Design review of a nanobody against a HigA family addiction module antidote protein

Target sequence: MKTEKIPPLHPGTILYDEFLHPLKISQNQIARDLGVSPRRINEIIHGKRSVTADTALRLSLYFGNSAQFWMGLQMDFDLDTAEDNSLEKLKAEVNPSKADTPQAMSQNGETAAAC

Starting nanobody: QVQLVESGGALVQPGGSLRLSCAASGFTDNNYHIRWYRQAPGKEREWVAGILISRGLISYEDSVEGRFTISRDDARNTVYLQMNSLKPEDTAVYYCAALYFGEWGSIYQYWGQGTQVTVSS

Structure prediction before any mutation:
Amino acid sequence: MKTEKIPPLHPGTILYDEFLHPLKISQNQIARDLGVSPRRINEIIHGKRSVTADTALRLSLYFGNSAQFWMGLQMDFDLDTAEDNSLEKLKAEVNPSKADTPQAMSQNGETAAAC
Amino acid sequence: QVQLVESGGALVQPGGSLRLSCAASGFTDNNYHIRWYRQAPGKEREWVAGILISRGLISYEDSVEGRFTISRDDARNTVYLQMNSLKPEDTAVYYCAALYFGEWGSIYQYWGQGTQVTVSS
């Protein structure tokens, strides 16, 4: 059974849909206020450019939320994208580590497999 | 747990005023929007006004700008919507909503129960 795959959510989608559009802030306005080029903002909003730590800090100073919010969105996007593109290949390539667990120490006995 | 409670809805004559309240509890910090929506009978819910709590950035839908004003009481964690020059077309159930922006990219949305505003002679 196969469910429809939702594309990974780019941080630029959240920036536009939840901050700029509802607050009536134009791309040019936020670029000026962040001290960055309008092209940087446009590319982030269209999913063509990642939110870097520098950009996350600028957005945090501007909106007052944490830089970790923005970096978390980017982290999730990067991981979701890599999973969609490569996870099955990586499962075939990576050998999970094994713990040497003496019998007396282990209550569970299972070593975590990949994922 | 986060809760939003609206109050202040009433019957009022055209040209009158009302103040709606949205009391927010359970947030651990100020990283959220409060947004006012309204829904008239037979219509879809529409955005009215909003405030980003962390910076106090406020915006209004065009048809209410100049008539409606958001204010806040941080000590009570309450956002107010002052509605002046009310018109029959402002009749609706008014909802307070919050969109919380947590660490590590988490986003949570909360809704109040709604408060009825009726503008009628």
């Amino acid at each position: 059974m196969k469910t429809e795959k939702i594309p990974p959510l780019h941080p630029g989608t959240i920036l536009y849909d939840e901050f700029l559009h509802p607050l009536k802030i134009s791309q040019n306005q936020i670029a000026r206020d962040l001290g960055v080029s309008p092209r940087r903002i446009n590319e982030i909003i269209h999913g063509k450019r990642s939110v870097t730590a520098d950009t996350a800090l600028r957005l945090s100073l501007y909106f007052g939320n944490s830089a970790q919010f923005w970096m978390g969105l980017q982290m999730d996007f990067d991981l979701d994208t890599a999973e969609d593109n490569s996870l099955e290949k990586l499962k075939a390539e990576v050998n999970p580590s094994k713990a040497d667990t003496p019998q007396a120490m282990s209550q569970n006995g299972e070593t975590a497999a990949a994922c | 747990q986060v809760q939003l409670v609206e109050s202040g809805g009433a019957l009022v004559q055209p040209g009158g005023s009302l103040r709606l309240s949205c009391a927010a509890s359970g947030f651990t910090d100020n990283n959220y929007h409060i947004r006012w929506y309204r829904q008239a009978p037979g219509k879809e819910r529409e955005w009215v006004a909003g405030i980003l709590i962390s910076r106090g950035l406020i915006s209004y839908e065009d048809s209410v700008e100049g008539r409606f004003t958001i204010s806040r009481d941080d000590a009570r964690n309450t956002v107010y919507l002052q509605m002046n020059s009310l018109k029959p077309e402002d009749t609706a159930v008014y909802y307070c909503a919050a969109l919380y922006f947590g660490e590590w990219g988490s986003i949570y949305q909360y809704w109040g129960q709604g408060t009825q505003v009726t503008v009628s002679s």

The site comprised two stretches of the target. One ran from helical Ile14, Glu18, Phe19, Pro22 and Leu23 to loop residues Lys24 and Ile25. The other, from Ser60 to Asp76, was helical on either side of a Gly64–Ser66 loop. All structures and binding outcomes here were computed, and none was measured. Numbering is sequential along each chain, not an antibody scheme, and every change was made in the nanobody.

The first candidate carried p.Glu103Asp in CDR3, where the glutamate rested against target Gln68. It seemed, in the model, to bind about as strongly as the starting design, which remained the incumbent. The shorter aspartate kept that contact and hydrogen-bonded to target Ser66, without evident benefit.

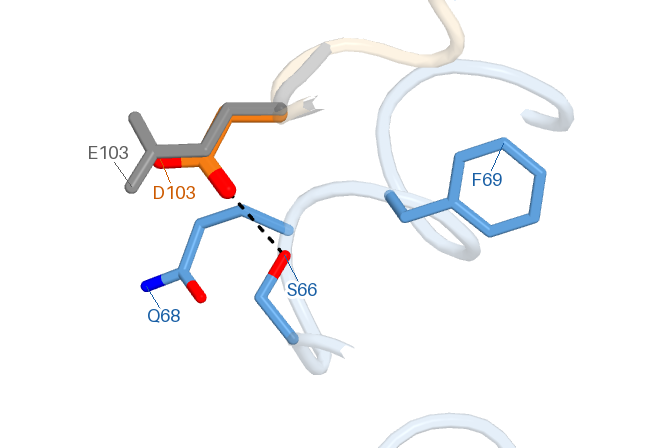
The p.Glu103Asp change, with the old side chain gray, the new one orange, and target Ser66, Gln68 and Phe69 blue. Only one of the repeated predictions is pictured each time, with dashes for its possible hydrogen bonds; the text goes by what most predictions agree on, which may be fewer bonds.

In CDR2, p.Ser54Leu replaced a serine that hydrogen-bonded to the target's Phe63 backbone and lay against its Gly64. Set against the incumbent, its predicted binding was inferior. Leucine kept the Gly64 contact, but the hydrogen bond disappeared, as did packing between binder Leu52 and target Phe63. A small polar side chain probably suited this stretch of backbone better.

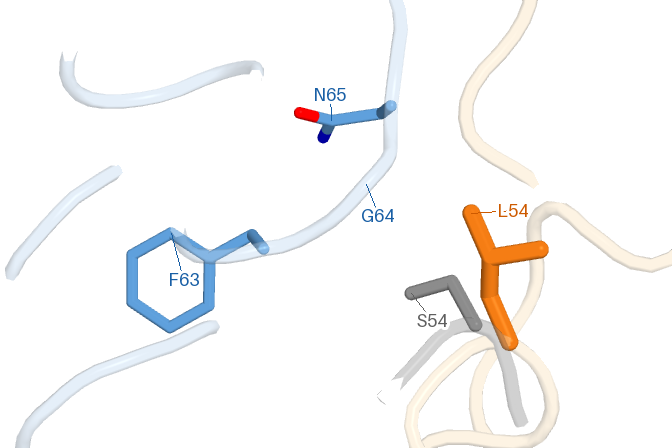
The p.Ser54Leu change beside target Phe63, Gly64 and Asn65.

The change p.Trp104Tyr altered a CDR3 residue that met target Gln68 through both packing and a backbone-to-backbone hydrogen bond. The candidate was a comparable predicted hit to the incumbent. Tyrosine kept only the bond, suggesting that the larger ring's packing contributed little.

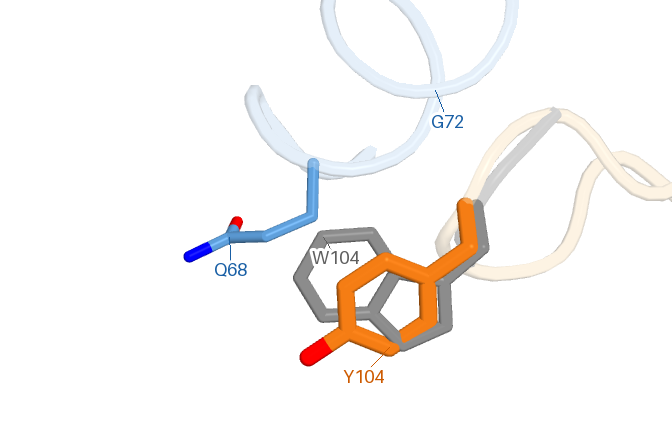
The p.Trp104Tyr change with target Gln68 and Gly72.

Next came p.Ser106Met, at a CDR3 serine that only grazed target Phe69. When it was modeled, the stability of the complex was essentially unaffected. Methionine made equally little contact, apparently finding nowhere to bury itself. Elsewhere, a salt bridge appeared between binder Glu65 and target Lys24.

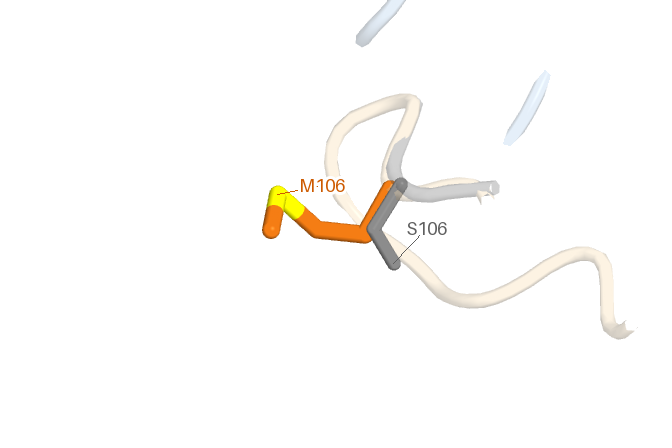
The p.Ser106Met change, with no target residue near enough to draw.

With p.Gly105Met, a side chain was added to a CDR3 glycine whose backbone hydrogen-bonded to that of target Phe69. Judged against the incumbent, it greatly diminished predicted binding. Methionine lay against target Gly72, and both the Phe69 bond and the backbone bond from binder Trp104 to target Gln68 vanished. The added bulk probably pushed the loop off the helix.

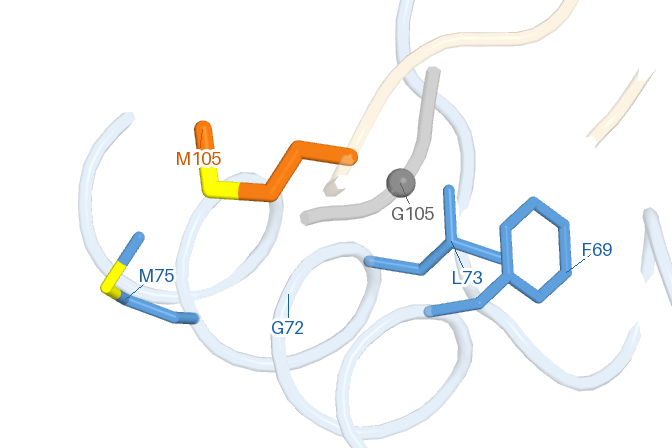
The p.Gly105Met change among target Phe69, Gly72, Leu73 and Met75.

In CDR2, p.Ser59Arg replaced a serine that hydrogen-bonded to the target's Pro22 backbone and touched its Leu23 and Lys24. The modeled variant seemed to bind about as strongly as the incumbent. Arginine kept the packing and bonded to the Leu23 backbone instead, apparently an even trade.

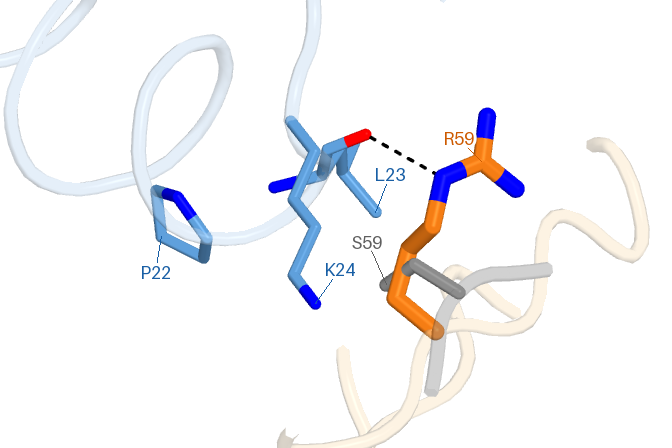
The p.Ser59Arg change beside target Pro22, Leu23 and Lys24.

The CDR1 change p.Asn31His involved an asparagine that lay against target Asn65 and hydrogen-bonded to its backbone. Predicted binding was superior to the incumbent's, and this candidate took its place. Histidine still touched Asn65 but bonded to the backbone of target Gly64. Its polar ring may have fitted this loop better, though the contacts alone did not explain the gain.

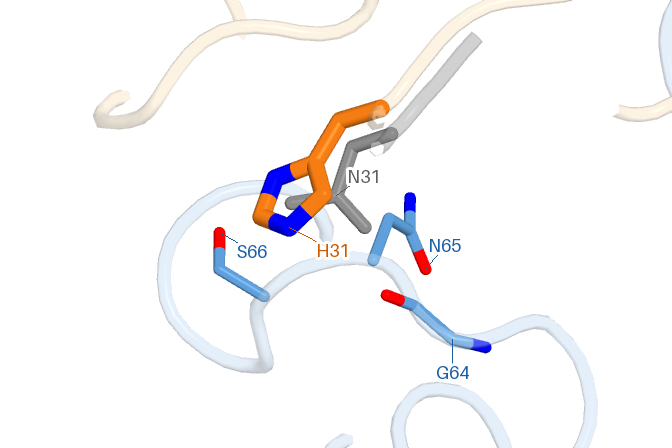
The p.Asn31His change with target Gly64, Asn65 and Ser66.

The combination p.His31Leu + p.Trp104Asn + p.Gln109Ser replaced that histidine and two CDR3 residues: Trp104, now holding target Gln68 only by its backbone, and Gln109, which had no lasting target contact. This was a far weaker predicted hit than the incumbent. Leucine touched target Asn65 but lost the Gly64 bond, Asn104 kept the backbone bond, and Ser109 stayed unengaged. Binder His33 also shifted from target Leu23 to Phe19. Lost polarity at position 31 may have contributed, but no change was isolated.

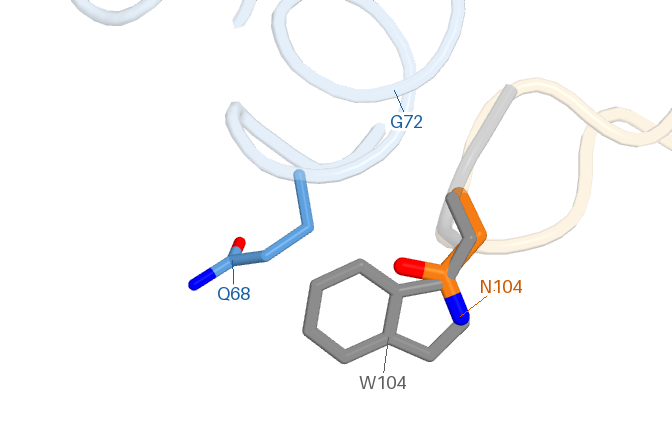
The p.Trp104Asn change with target Gln68 and Gly72.

In CDR2, p.Arg55Asn shortened an arginine that hydrogen-bonded to the target's backbone at Leu61 and Tyr62 and lay across its Phe63 and Gly64. The modeled complex was destabilized. Asparagine retained only the Tyr62 bond and Phe63 contact, and binder His31 lost its bond to target Gly64. Arginine's reach and multiple donors were probably what let it span this helix end.

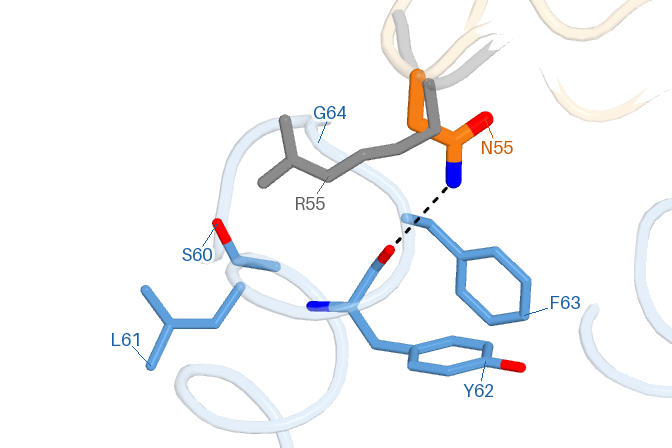
The p.Arg55Asn change beside target Ser60 through Gly64.

The candidate p.His31Asn + p.Ser54Ala + p.Phe101Leu altered all three CDRs. The histidine had engaged target Gly64 and Asn65, the serine target Phe63 and Gly64, and the phenylalanine target Phe19 and Phe69. Judged against the incumbent, the combination diminished predicted binding. Positions 31 and 54 kept their packing but lost their hydrogen bonds, while leucine touched both target rings and Asn65. Either the missing bonds or the loss of an aromatic side chain could have been responsible.

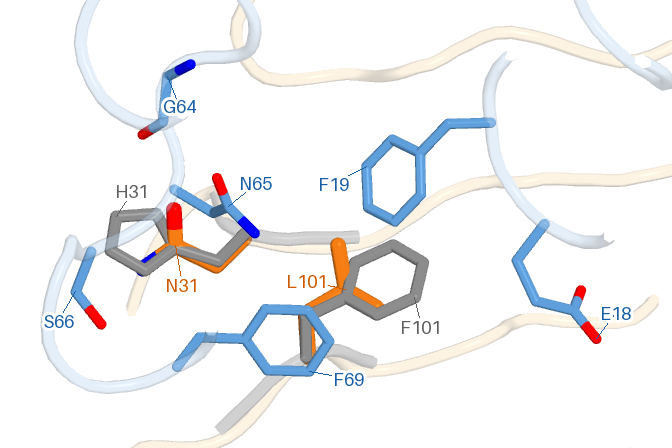
The p.Phe101Leu and p.His31Asn changes with target Phe19, Gly64, Asn65 and Phe69.

The change p.Gly105Val returned to the CDR3 glycine, which in this incumbent only brushed target Gln68, Phe69, Gly72 and Leu73. In the model, the variant seemed to bind far less strongly. Valine met target Asp76, and binder Trp104 lost its backbone bond to target Gln68. As with methionine, there was probably no room for a side chain so close to the helix.

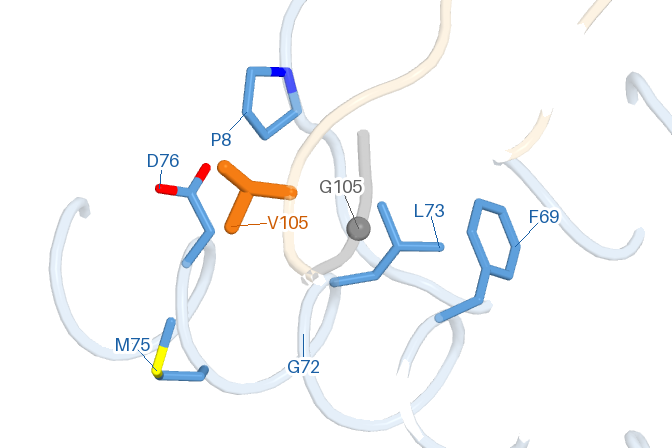
The p.Gly105Val change among target Phe69, Gly72, Leu73 and Asp76.

One residue along, p.Ser106Asp put a charge where serine skimmed target Phe69. Its predicted binding was indistinguishable from the incumbent's. Aspartate formed a salt bridge with target Lys5, perhaps too exposed to water to add much.

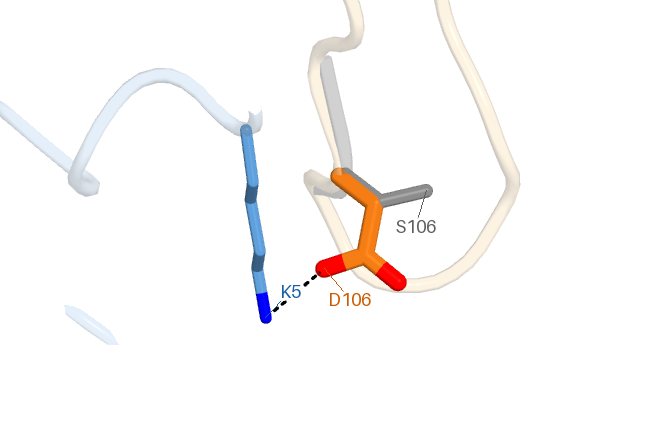
The p.Ser106Asp change with target Lys5.

The change p.Glu103Asp then recurred on the His31 background, where the glutamate still leaned on target Gln68. It was again a comparable predicted hit, and the incumbent stayed. Aspartate kept that contact and added the bond to target Serine 66, which may merely have replaced a bond to water.

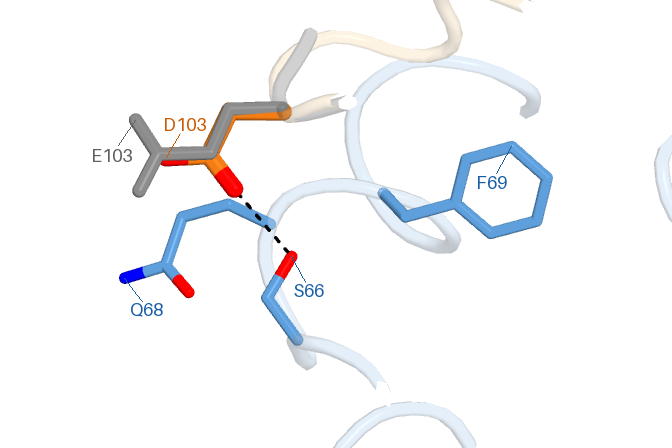
The p.Glu103Asp change beside target Ser66, Gln68 and Phe69.

In CDR1, p.His33Gln replaced a histidine that hydrogen-bonded to the target's Glu18 backbone and touched its Leu23. When it was modeled, the complex was stabilized, and this candidate became the incumbent. Glutamine kept the bond, although it and binder Leu57 no longer rested on Leu23, and binder Arg35 gained contact with target Pro22. The flexible amide may have let its neighbors settle more favorably.

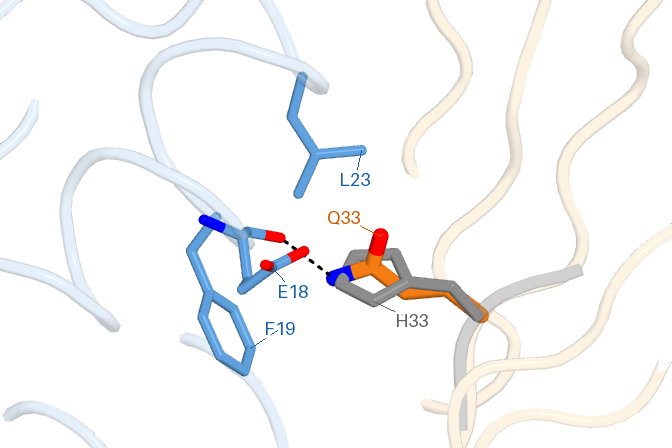
The p.His33Gln change with target Glu18, Phe19 and Leu23.

The CDR3 change p.Gly102Asp fell on a glycine in only faint contact with target Phe69. It conferred no appreciable difference in predicted binding and was not kept. Aspartate just brushed target Ser66 and Phe69. Binder Gln109 gained a backbone bond with target Glu4, possibly offsetting the lost contacts of binder Phe101 with target Glu18, and of binder Glu103 and Trp104 with target Gln68.

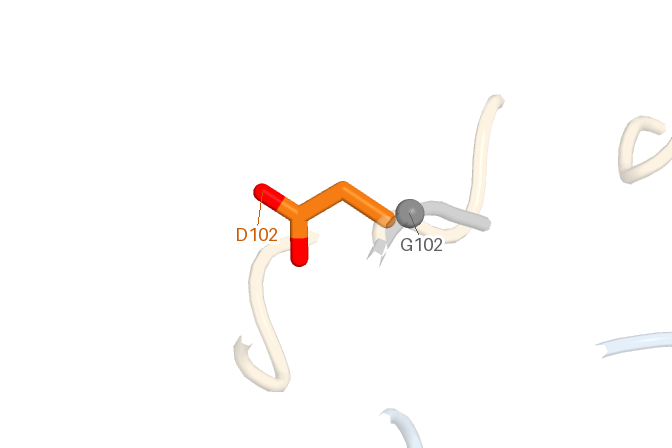
The p.Gly102Asp change, with no target residue near enough to draw.

The candidate p.Leu99Ala + p.Gly102Asp + p.Glu103Asp altered CDR3 where leucine rested on target Glu18, glycine grazed target Phe69 and glutamate touched target Gln68. It seemed, in the model, to bind more strongly than the incumbent, and replaced it. Ala99 and Asp102 made little contact, Asp103 hydrogen-bonded to target Ser66, and binder Ile107 now reached target Glu18. Binder Arg35 lost its contact with target Pro22, and Trp104 its bond to target Gln68. Alanine may have made room for Ile107, but it was never tried alone, and the individually neutral aspartates could have mattered in combination.

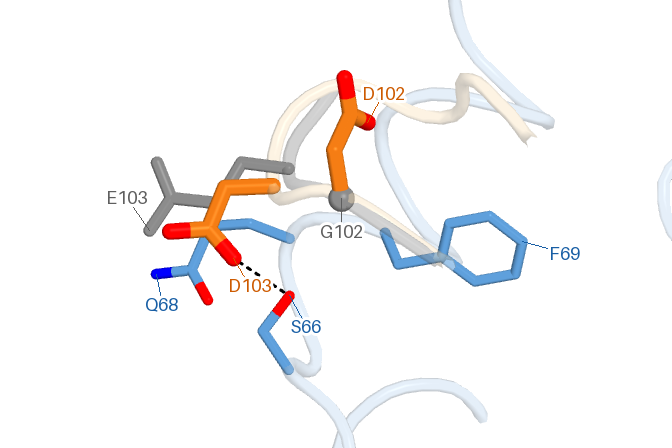
The p.Glu103Asp and p.Gly102Asp changes with target Ser66, Gln68 and Phe69.

The best design carried p.Asn31His + p.His33Gln + p.Leu99Ala + p.Gly102Asp + p.Glu103Asp. It was predicted to bind far better than the starting nanobody, with a confidently modeled interface.

Final sequence: QVQLVESGGALVQPGGSLRLSCAASGFTDNHYQIRWYRQAPGKEREWVAGILISRGLISYEDSVEGRFTISRDDARNTVYLQMNSLKPEDTAVYYCAAAYFDDWGSIYQYWGQGTQVTVSS

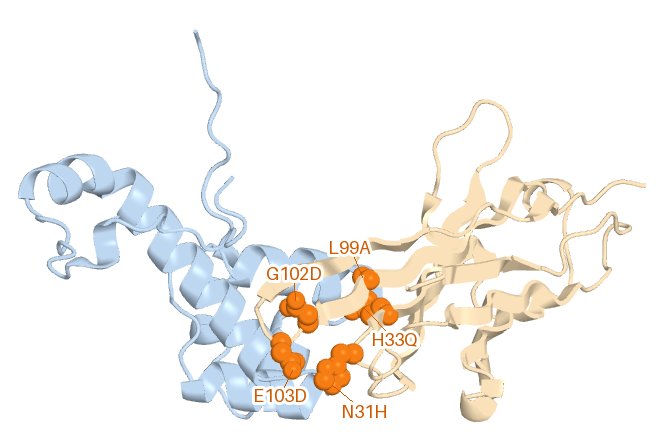
The whole final complex, with the target pale blue, the nanobody pale orange and side chains that differ from the start as orange spheres.

Overall, the predictions favored polar side chains able to reach the target's backbone: binder Ser54 and the long Arg55 at target Leu61 to Phe63, and binder Gln33 at target Glu18. Histidine was preferred at binder position 31, although only its packing against target Asn65 remained in the final model. Binder Leu52, Phe101 and Ile107 covered the hydrophobic surface of target Ile14, Phe19, Leu23, Phe63 and Phe69, while binder Arg35 and Asp62 formed salt bridges with target Glu18 and Lys24, respectively. None of those five binder residues was tested alone.

In CDR3, the predictions favored keeping Gly105 and taking Ala99, Asp102 and Asp103 as a set. They argued against bulk at position 105 above all, and against leucine at 54 or a shorter side chain at 55. The single changes at 59, 104 and 106 were tolerated, and an extra hydrogen bond or salt bridge at the edge of the site did not by itself improve predicted binding.